# Mutations in a minibinder against a Knr4/Smi1-like domain

The target is a Knr4/Smi1-like domain-containing protein from *Burkholderia*. The binder is a 73-residue minibinder built mainly from three helices. Every structure and every binding outcome below is computed; none has been measured at the bench.

Target sequence: MSIQFKRLGMSEAEIDQEERDSKRRFKASRRSEMIAVYHAPLPSAAELDQLEHQIGASLPLEYRQFLEAFNGGEPSGNLLWSGDREKVVNYLFSSTAPRSSTFSIMKNMEIYRKRFPSELICIGSAGGGDLILLSVKRDKVGGVYYWSHGLESESDGSGYWDNVELVSDSLSHFFDMLHD

Starting design: MKKYEDMTKKERYEESKKLYEEVSKWVEEEESELNPENLDIKEALKLLKLGIEDGYGMDIGYFELISYLEDLE

The predicted pose of the binder on its target:
């Protein structure tokens, strides 16, 4: 079964409908952000090369292909069964969303880079402030990991793996694990 | 309450989570430990924004709450 991805952000029409339904108005700055994210273009090859430069590693092929095709998004099946509980994947980050937005890959890397292993990059948001991470270096290139925020080690650097769990050996298998 | 610099990572996470839940209840006019007359919106915003940097803020509702409070300030 093929997974689909809903575009990040909100169109003007979606915002207008949400304001009617909730009886609240978006602030101008929030409205502008959501619209800009919604209209973020698919990345060019040059933009993905620049992302690799910023990260300091080549993107695993499946992840590069994902960014070329979808550029982030909300997965159509967002539940992940792992161990003894079900986790929620909120969305995967965009390579071309505005750099100030938390939908941006690089914004999230700025926030979290020093809080997980240097072999990994953050590619998505999960419930409770958790992250989806992807290995870009060494023996497990393309492996997908779950980062549990509430279990983060108090040590300055030595415990980075304590709250990190491998959930799939590949991005495509990770997508196959997501269900309704 | 401990100073921010003295908090462990777990303490920062739990405080951000607690603050988000309590301020959300206050905004929704639900039961909350926060008193509307005693809520320091400026301080709440400061702490919620620190929670973004400490990692809790990836919940979509968290950013919506910050935006709402900024409108009130």
């Amino acid at each position: 079964m093929s997974i689909q991805f809903k575009r990040l952000g909100m169109s003007e029409a979606e915002i207008d409908q949400e304001e009617r339904d909730s009886k609240r108005r978006f602030k101008a700055s929030r409205r502008s952000e959501m619209i800009a994210v919604y209209h973020a273009p698919l990345p060019s090859a040059a933009e993905l090369d620049q992302l690799e430069h910023q990260i300091g590693a080549s993107l695993p092929l499946e992840y590069r292909q994902f960014l070329e095709a979808f550029n982030g998004g909300e997965p159509s099946g967002n539940l992940l069964w792992s161990g003894d509980r079900e986790k929620v994947v909120n969305y995967l980050f965009s390579s071309t969303a505005p750099r100030s937005s938390t939908f941006s890959i690089m914004k999230n890397m700025e926030i979290y880079r020093k809080r997980f292993p240097s072999e990994l990059i953050c590619i998505g948001s999960a419930g409770g402030g958790d992250l989806i991470l992807l290995s870009v270096k060494r023996d497990k290139v393309g492996g997908v990991y779950y980062w549990s925020h509430g279990l983060e080690s108090e040590s300055d650097g030595s415990g980075y793996w304590d709250n990190v769990e491998l959930v799939s050996d590949s991005l495509s298998h990770f997508f196959d694990m997501l269900h309704d | 309450m401990k100073k921010y610099e003295d908090m462990t990572k777990k303490e920062r996470y739990e405080e951000s989570k607690k603050l988000y839940e309590e301020v959300s209840k206050w905004v929704e006019e639900e039961e909350s430990e926060l008193n509307p007359e005693n809520l320091d919106i400026k301080e709440a915003l400061k702490l919620l924004k620190l929670g973004i940097e400490d990692g809790y803020g990836m919940d979509i509702g968290y950013f919506e709450l910050i935006s709402y409070l900024e409108d009130l300030e």

The starting design has no reliably predicted position on the target, so its contacts can't be described. It is the first parent sequence. A mutant that is predicted to improve on the parent replaces it; otherwise the parent stays.

## 1. E64D

Problem: E64 lies in the binder's helix 3. Its contacts in the parent sequence are unknown, because the pose is uncertain. E64D keeps the negative charge but shortens the side chain. Does one carbon fewer matter?

Solution: The mutant comes out ahead in the prediction and becomes the parent sequence. D64 itself has no steady contact with the target, so the contacts don't explain the gain.

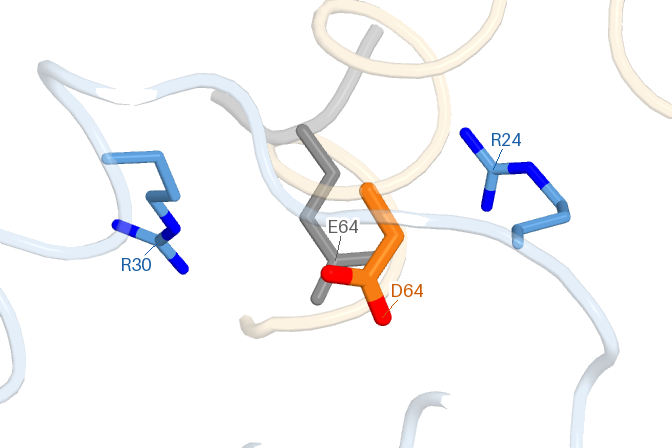
Close-up of E64D, with the old side chain in gray, the new one in orange and target residues R24 and R30 in blue. The close-ups each come from a single predicted structure, whose polar contacts are dashed; the description keeps to bonds found in a majority of the models.

## 2. K9R/R12K/F63D

Problem: In helix 1, K9 lies against target E152 and E154, with a salt bridge to E152, a side-chain hydrogen bond to the backbone of S153 and a backbone hydrogen bond to E154. R12 has no steady contact. In helix 3, F63 rests on target R30 and T102. What happens when all three change?

Solution: The mutant is predicted to bind far more tightly and becomes the parent sequence. R9 keeps K9's contacts and adds a salt bridge to D156, despite sitting near the like-charged R115. K12 still touches nothing steadily, and D63 hydrogen-bonds to T102. The pose also shifts, and binder E53 gains a salt bridge to K107. Arginine's positive charge plausibly suits this acidic loop, but the three mutations can't be separated.

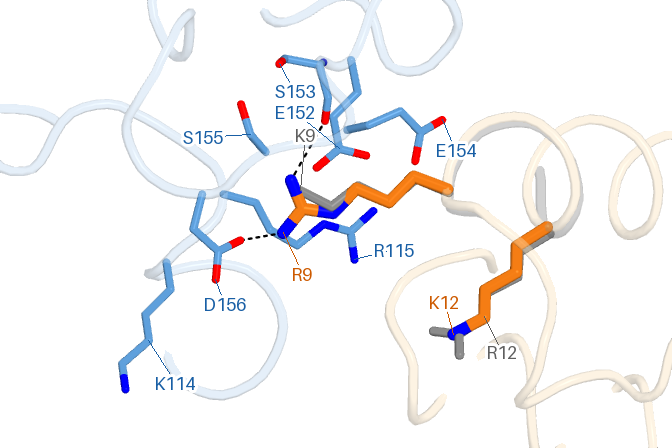
Close-up of K9R and R12K, with target residues K114, R115, E152, S153, E154, S155 and D156.

## 3. Y68F

Problem: Y68, in helix 3, lies against target R24. Y68F removes only the hydroxyl group. Is that group needed?

Solution: The prediction barely moves, so the parent sequence stays. F68 still rests on R24, and binder E70 gains a salt bridge to K27. The aromatic ring is probably the more important part of this side chain here.

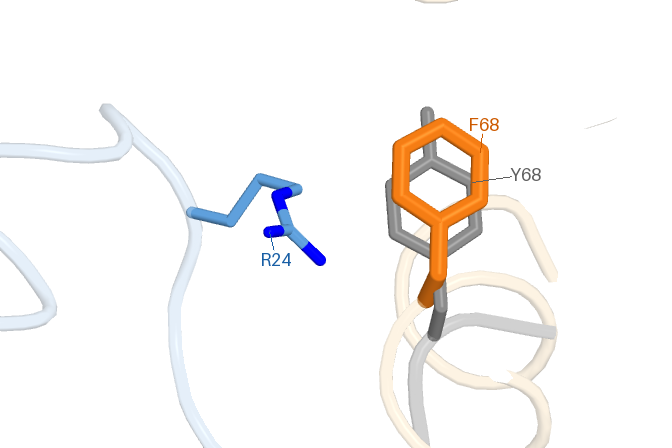
Close-up of Y68F, with target residue R24.

## 4. E70M

Problem: E70, near the end of helix 3, lies along target K27 and makes a backbone hydrogen bond to it. E70M swaps a charged side chain for a neutral one of similar length. Can methionine stand in?

Solution: The mutant is predicted to bind far more weakly, and the parent sequence stays. M70 only grazes K27. The pose shifts, S67 loses R30, and D71 loses its salt bridge to R24. A likely reason is that methionine offers no negative charge to K27.

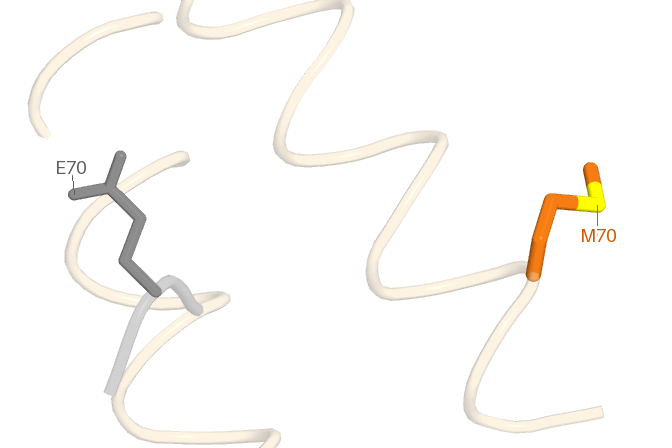
Close-up of E70M, with the old binder laid onto the new pose and no target residue near enough to be drawn.

## 5. T8Y

Problem: T8, in the loop before helix 1, sits against target E154. T8Y puts a large aromatic ring there. Is there room for it?

Solution: The mutant falls far behind in the prediction, so the parent sequence is kept. Y8 has no dependable modelled position, which leaves its contacts unknown. Tyrosine's bulk may be too much for this spot.

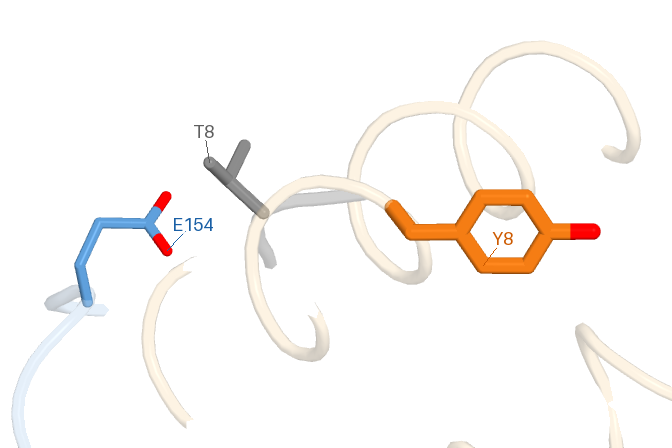
Close-up of T8Y, with the mutant laid onto the earlier design's pose and target residue E154.

## 6. M58S/Y68I/D71Y

Problem: M58, in the loop before helix 3, makes backbone-to-backbone hydrogen bonds with target G128 and G129. Y68 rests on R24, and D71 forms a salt bridge with R24. How does the interface take all three mutations?

Solution: It takes them badly: the mutant is predicted to bind far more weakly, and the parent sequence stays. S58 only brushes the glycines, I68 has no steady contact, and Y71 lies against R24 without a salt bridge. The pose shifts, and E53 loses K107. Losing the ring at 68 may contribute, since F68 kept its contact, but the mutations aren't isolated.

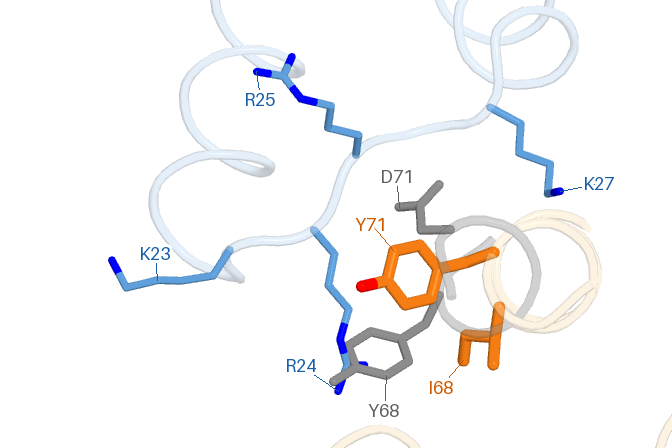
Close-up of D71Y and Y68I, with target residues K23, R24, R25 and K27.

## 7. R9Q/K10L/Y13S

Problem: These three residues share helix 1. R9 forms salt bridges with target E152 and D156, K10 makes a backbone hydrogen bond to E154, and Y13 lies against H149 and G150. Can the helix do without these side chains?

Solution: The mutant is predicted to bind far more weakly, so the parent sequence remains. No new contact can be read with confidence. Removing a positive charge from an acidic loop fits the loss, but so does removing an aromatic ring, and the trial doesn't tell them apart.

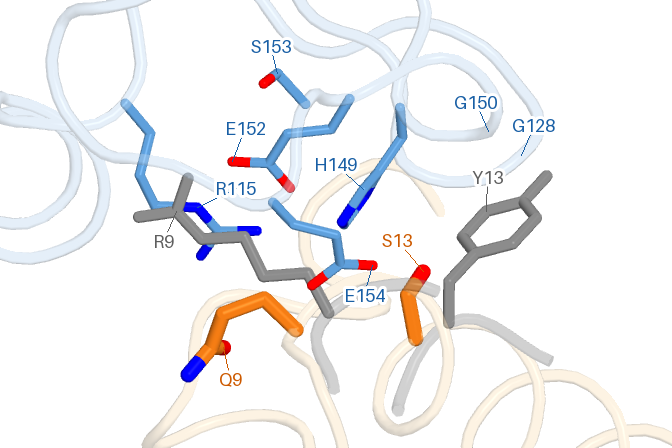
Close-up of R9Q and Y13S, with the mutant laid onto the earlier design's pose and target residues R115, G128, H149, G150, E152, S153 and E154.

## 8. D71L

Problem: D71, at the end of helix 3, forms a salt bridge with target R24. D71L replaces the charge with a greasy side chain. Does the site accept it?

Solution: The mutant trails far behind in the prediction, and the parent sequence stays. The position of L71 is uncertain. A bulky hydrophobic side chain probably suits this arginine-rich surface poorly.

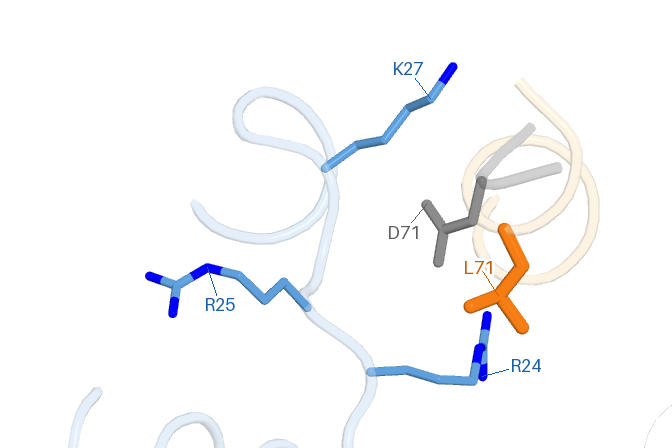
Close-up of D71L, with the mutant laid onto the earlier design's pose and target residues R24, R25 and K27.

## 9. E70D

Problem: E70 again lies along target K27, with its backbone hydrogen bond. E70D keeps the charge and shortens the side chain. Is charge alone enough?

Solution: Apparently not: the mutant is predicted to bind far more weakly, and the parent sequence stays. D70 can't be placed confidently. Since E70M kept the length and lost the charge, position 70 seems to need both, with aspartate perhaps too short.

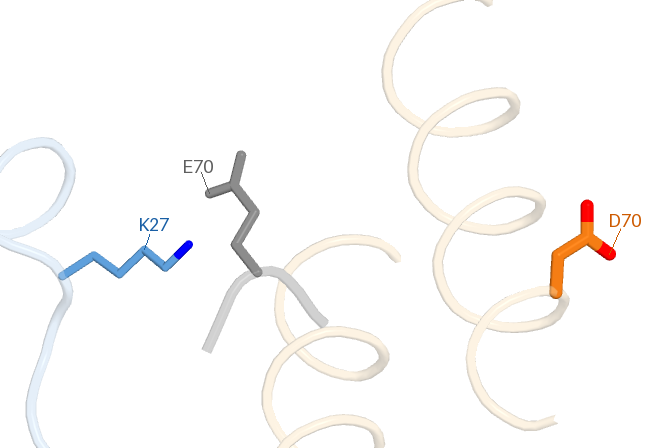
Close-up of E70D, with the mutant laid onto the earlier design's pose and target residue K27.

## 10. D64N

Problem: In the current parent sequence, D64 forms a salt bridge with target R30. D64N keeps the size and removes the charge. How much does that salt bridge matter?

Solution: Little, it seems: the mutant is predicted to bind about as well as the parent sequence, which stays. N64 has no steady contact, and D71 now rests on R24 instead of forming a salt bridge with it. The pairing with R30 looks dispensable.

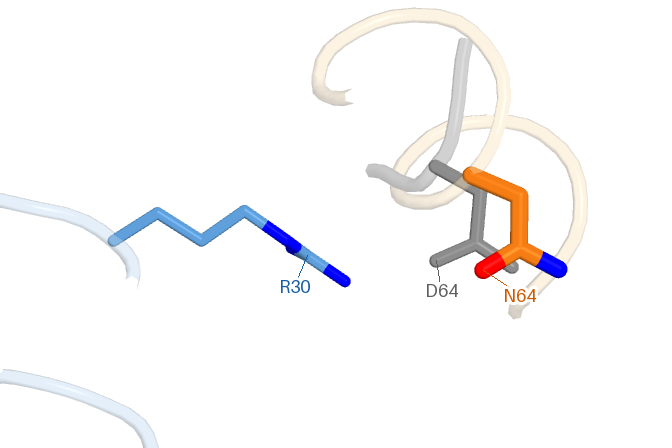
Close-up of D64N, with target residue R30.

## 11. R9P/Y56H/I60V

Problem: R9 holds the acidic loop around E152 and D156. Y56, in the loop after helix 2, lies against R115 and H149, and I60, in helix 3, against Y91. What follows from changing all three?

Solution: The mutant is predicted to bind far more weakly, and the parent sequence stays. P9 has no steady contact. H56 keeps H149, with a hydrogen bond, but loses R115, while V60 still rests on Y91. Y13 gains a side-chain hydrogen bond to the backbone of G128, yet K10 loses E154. The missing positive charge at 9 is a plausible cause, though not an isolated one.

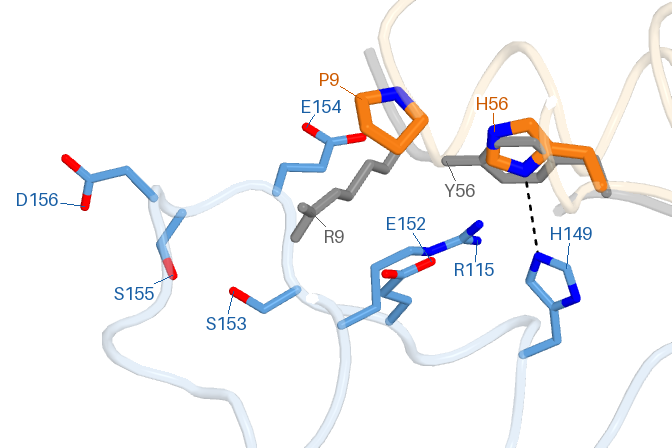
Close-up of R9P and Y56H, with target residues R115, H149, E152, S153, E154, S155 and D156.

## 12. D71T

Problem: D71 still forms its salt bridge with target R24. D71T gives up the charge for a small, polar side chain. Is that a fair exchange?

Solution: The mutant is predicted to bind more tightly and becomes the parent sequence. T71 lies against both R24 and R25, and Y68 gains a hydrogen bond to R24. K49 now sits near the like-charged K27. A compact polar side chain may fit beside the two arginines where leucine does not.

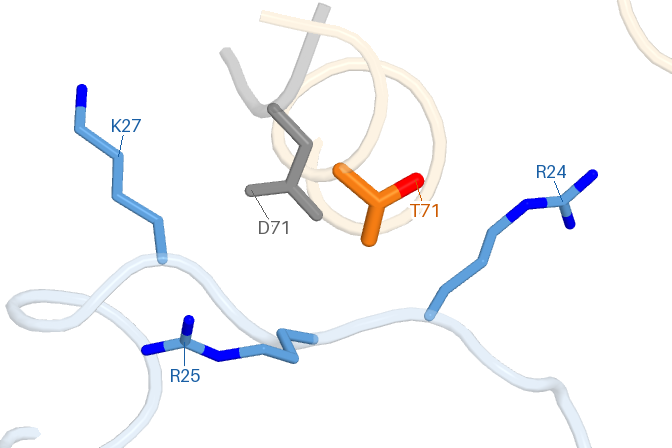
Close-up of D71T, with target residues R24, R25 and K27.

## 13. M58T

Problem: M58 lightly touches target G128 and G129. M58T makes the side chain shorter and more polar. Does such a slight contact count?

Solution: The mutant comes out behind in the prediction, so the parent sequence stays. T58 touches only G129. Y13 gains a hydrogen bond to the backbone of G128, but Y56 loses H149. That lost aromatic contact may account for part of the drop.

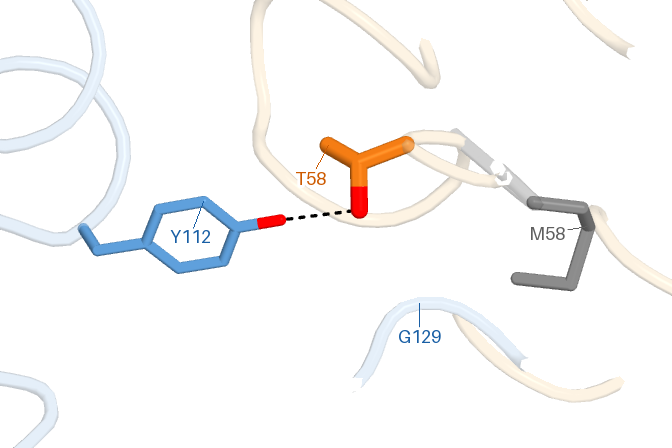
Close-up of M58T, with the old binder laid onto the new pose and target residues Y112 and G129.

## 14. L39I

Problem: L39 sits in a loop with no steady target contact. L39I only moves a branch of the side chain. Can a residue away from the interface matter?

Solution: The mutant is predicted to bind more weakly, and the parent sequence stays. I39 touches nothing steadily either, but contacts change elsewhere: R9 loses its salt bridge to D156, and G55 its backbone hydrogen bond to R115. Any effect is presumably indirect, and the contacts don't show how it arises.

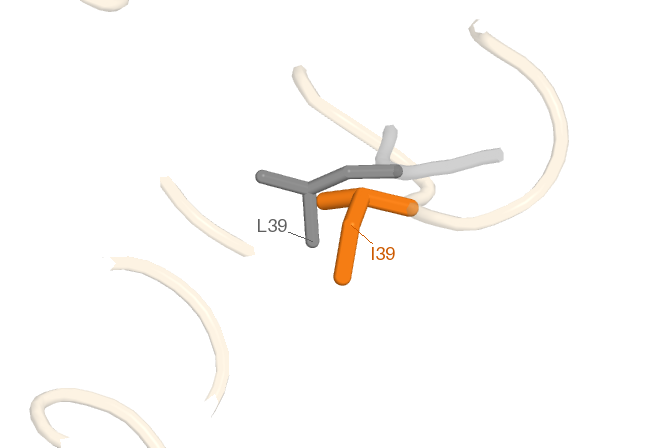
Close-up of L39I, with no target residue near enough to be drawn.

## 15. S67Y

Problem: S67, in helix 3, just reaches target F26 and R30. S67Y offers them a large aromatic ring. Does more contact help?

Solution: The prediction is essentially unchanged, and the parent sequence stays. Y67 does lie against F26 and R30, but the added contact brings no predicted gain, for reasons the contacts don't reveal.

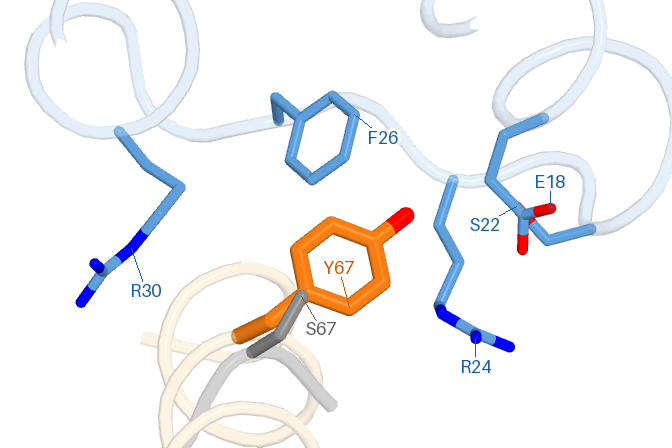
Close-up of S67Y, with target residues E18, S22, R24, F26 and R30.

## 16. Y13K/E53D/S67D

Problem: Y13 lies against target H149 and G150, E53, in helix 2, forms a salt bridge with K107, and S67 lightly touches F26 and R30. What do these three mutations do together?

Solution: The mutant is predicted to bind far more weakly, and the parent sequence stays. None of the new side chains has a trustworthy position. Losing the aromatic ring at 13 fits the result, as it does for the mutant carrying Y13S, but neither trial isolates it.

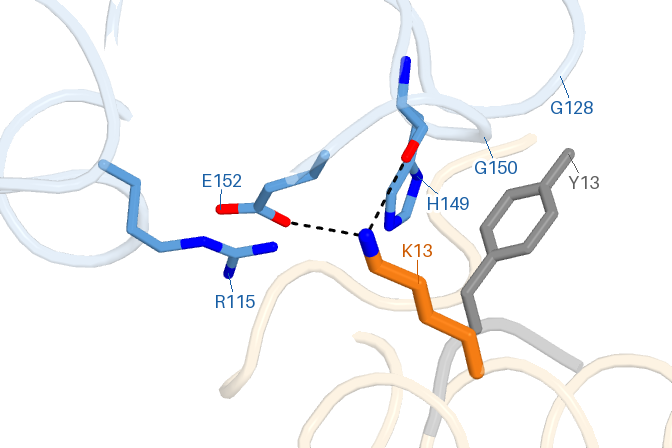
Close-up of Y13K, with target residues R115, G128, H149, G150 and E152.

## The best design and what the target wants

The best design is the D71T mutant, which carries E64D/K9R/R12K/F63D/D71T relative to the start. It is predicted to bind far more tightly than the starting design, with a confidently modelled interface.

Final design: MKKYEDMTRKEKYEESKKLYEEVSKWVEEEESELNPENLDIKEALKLLKLGIEDGYGMDIGYDDLISYLETLE

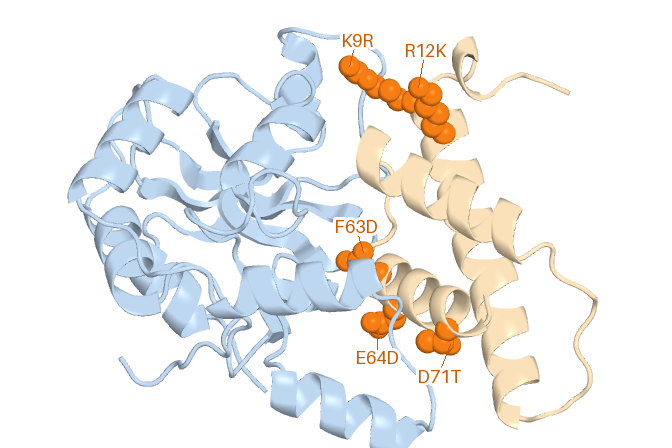
The whole final complex, with the target in pale blue, the binder in pale orange and the side chains that differ from the start as orange spheres.

The predictions favor a binder that matches charge around two parts of this target. At the acidic loop, E152 to D156, they favor a positive side chain at position 9; both mutants that lose it fall far behind, though always alongside other mutations. Position 8 favors something small.

At the basic patch, R24 to K27, position 70 favors glutamate, with both its charge and its length. Position 71 favors a small polar residue; leucine is predicted to be much worse. Position 68 favors an aromatic ring, with or without the hydroxyl.

Between these parts, Y13 and Y56 lie against H149, and E53 pairs with K107. These are worth keeping, although their own contributions remain untested. M58 is better left alone, as is L39, which touches nothing.

More contact or charge is not automatically better: a tyrosine at 67 adds nothing in the prediction, and the charge at 64 can go without loss.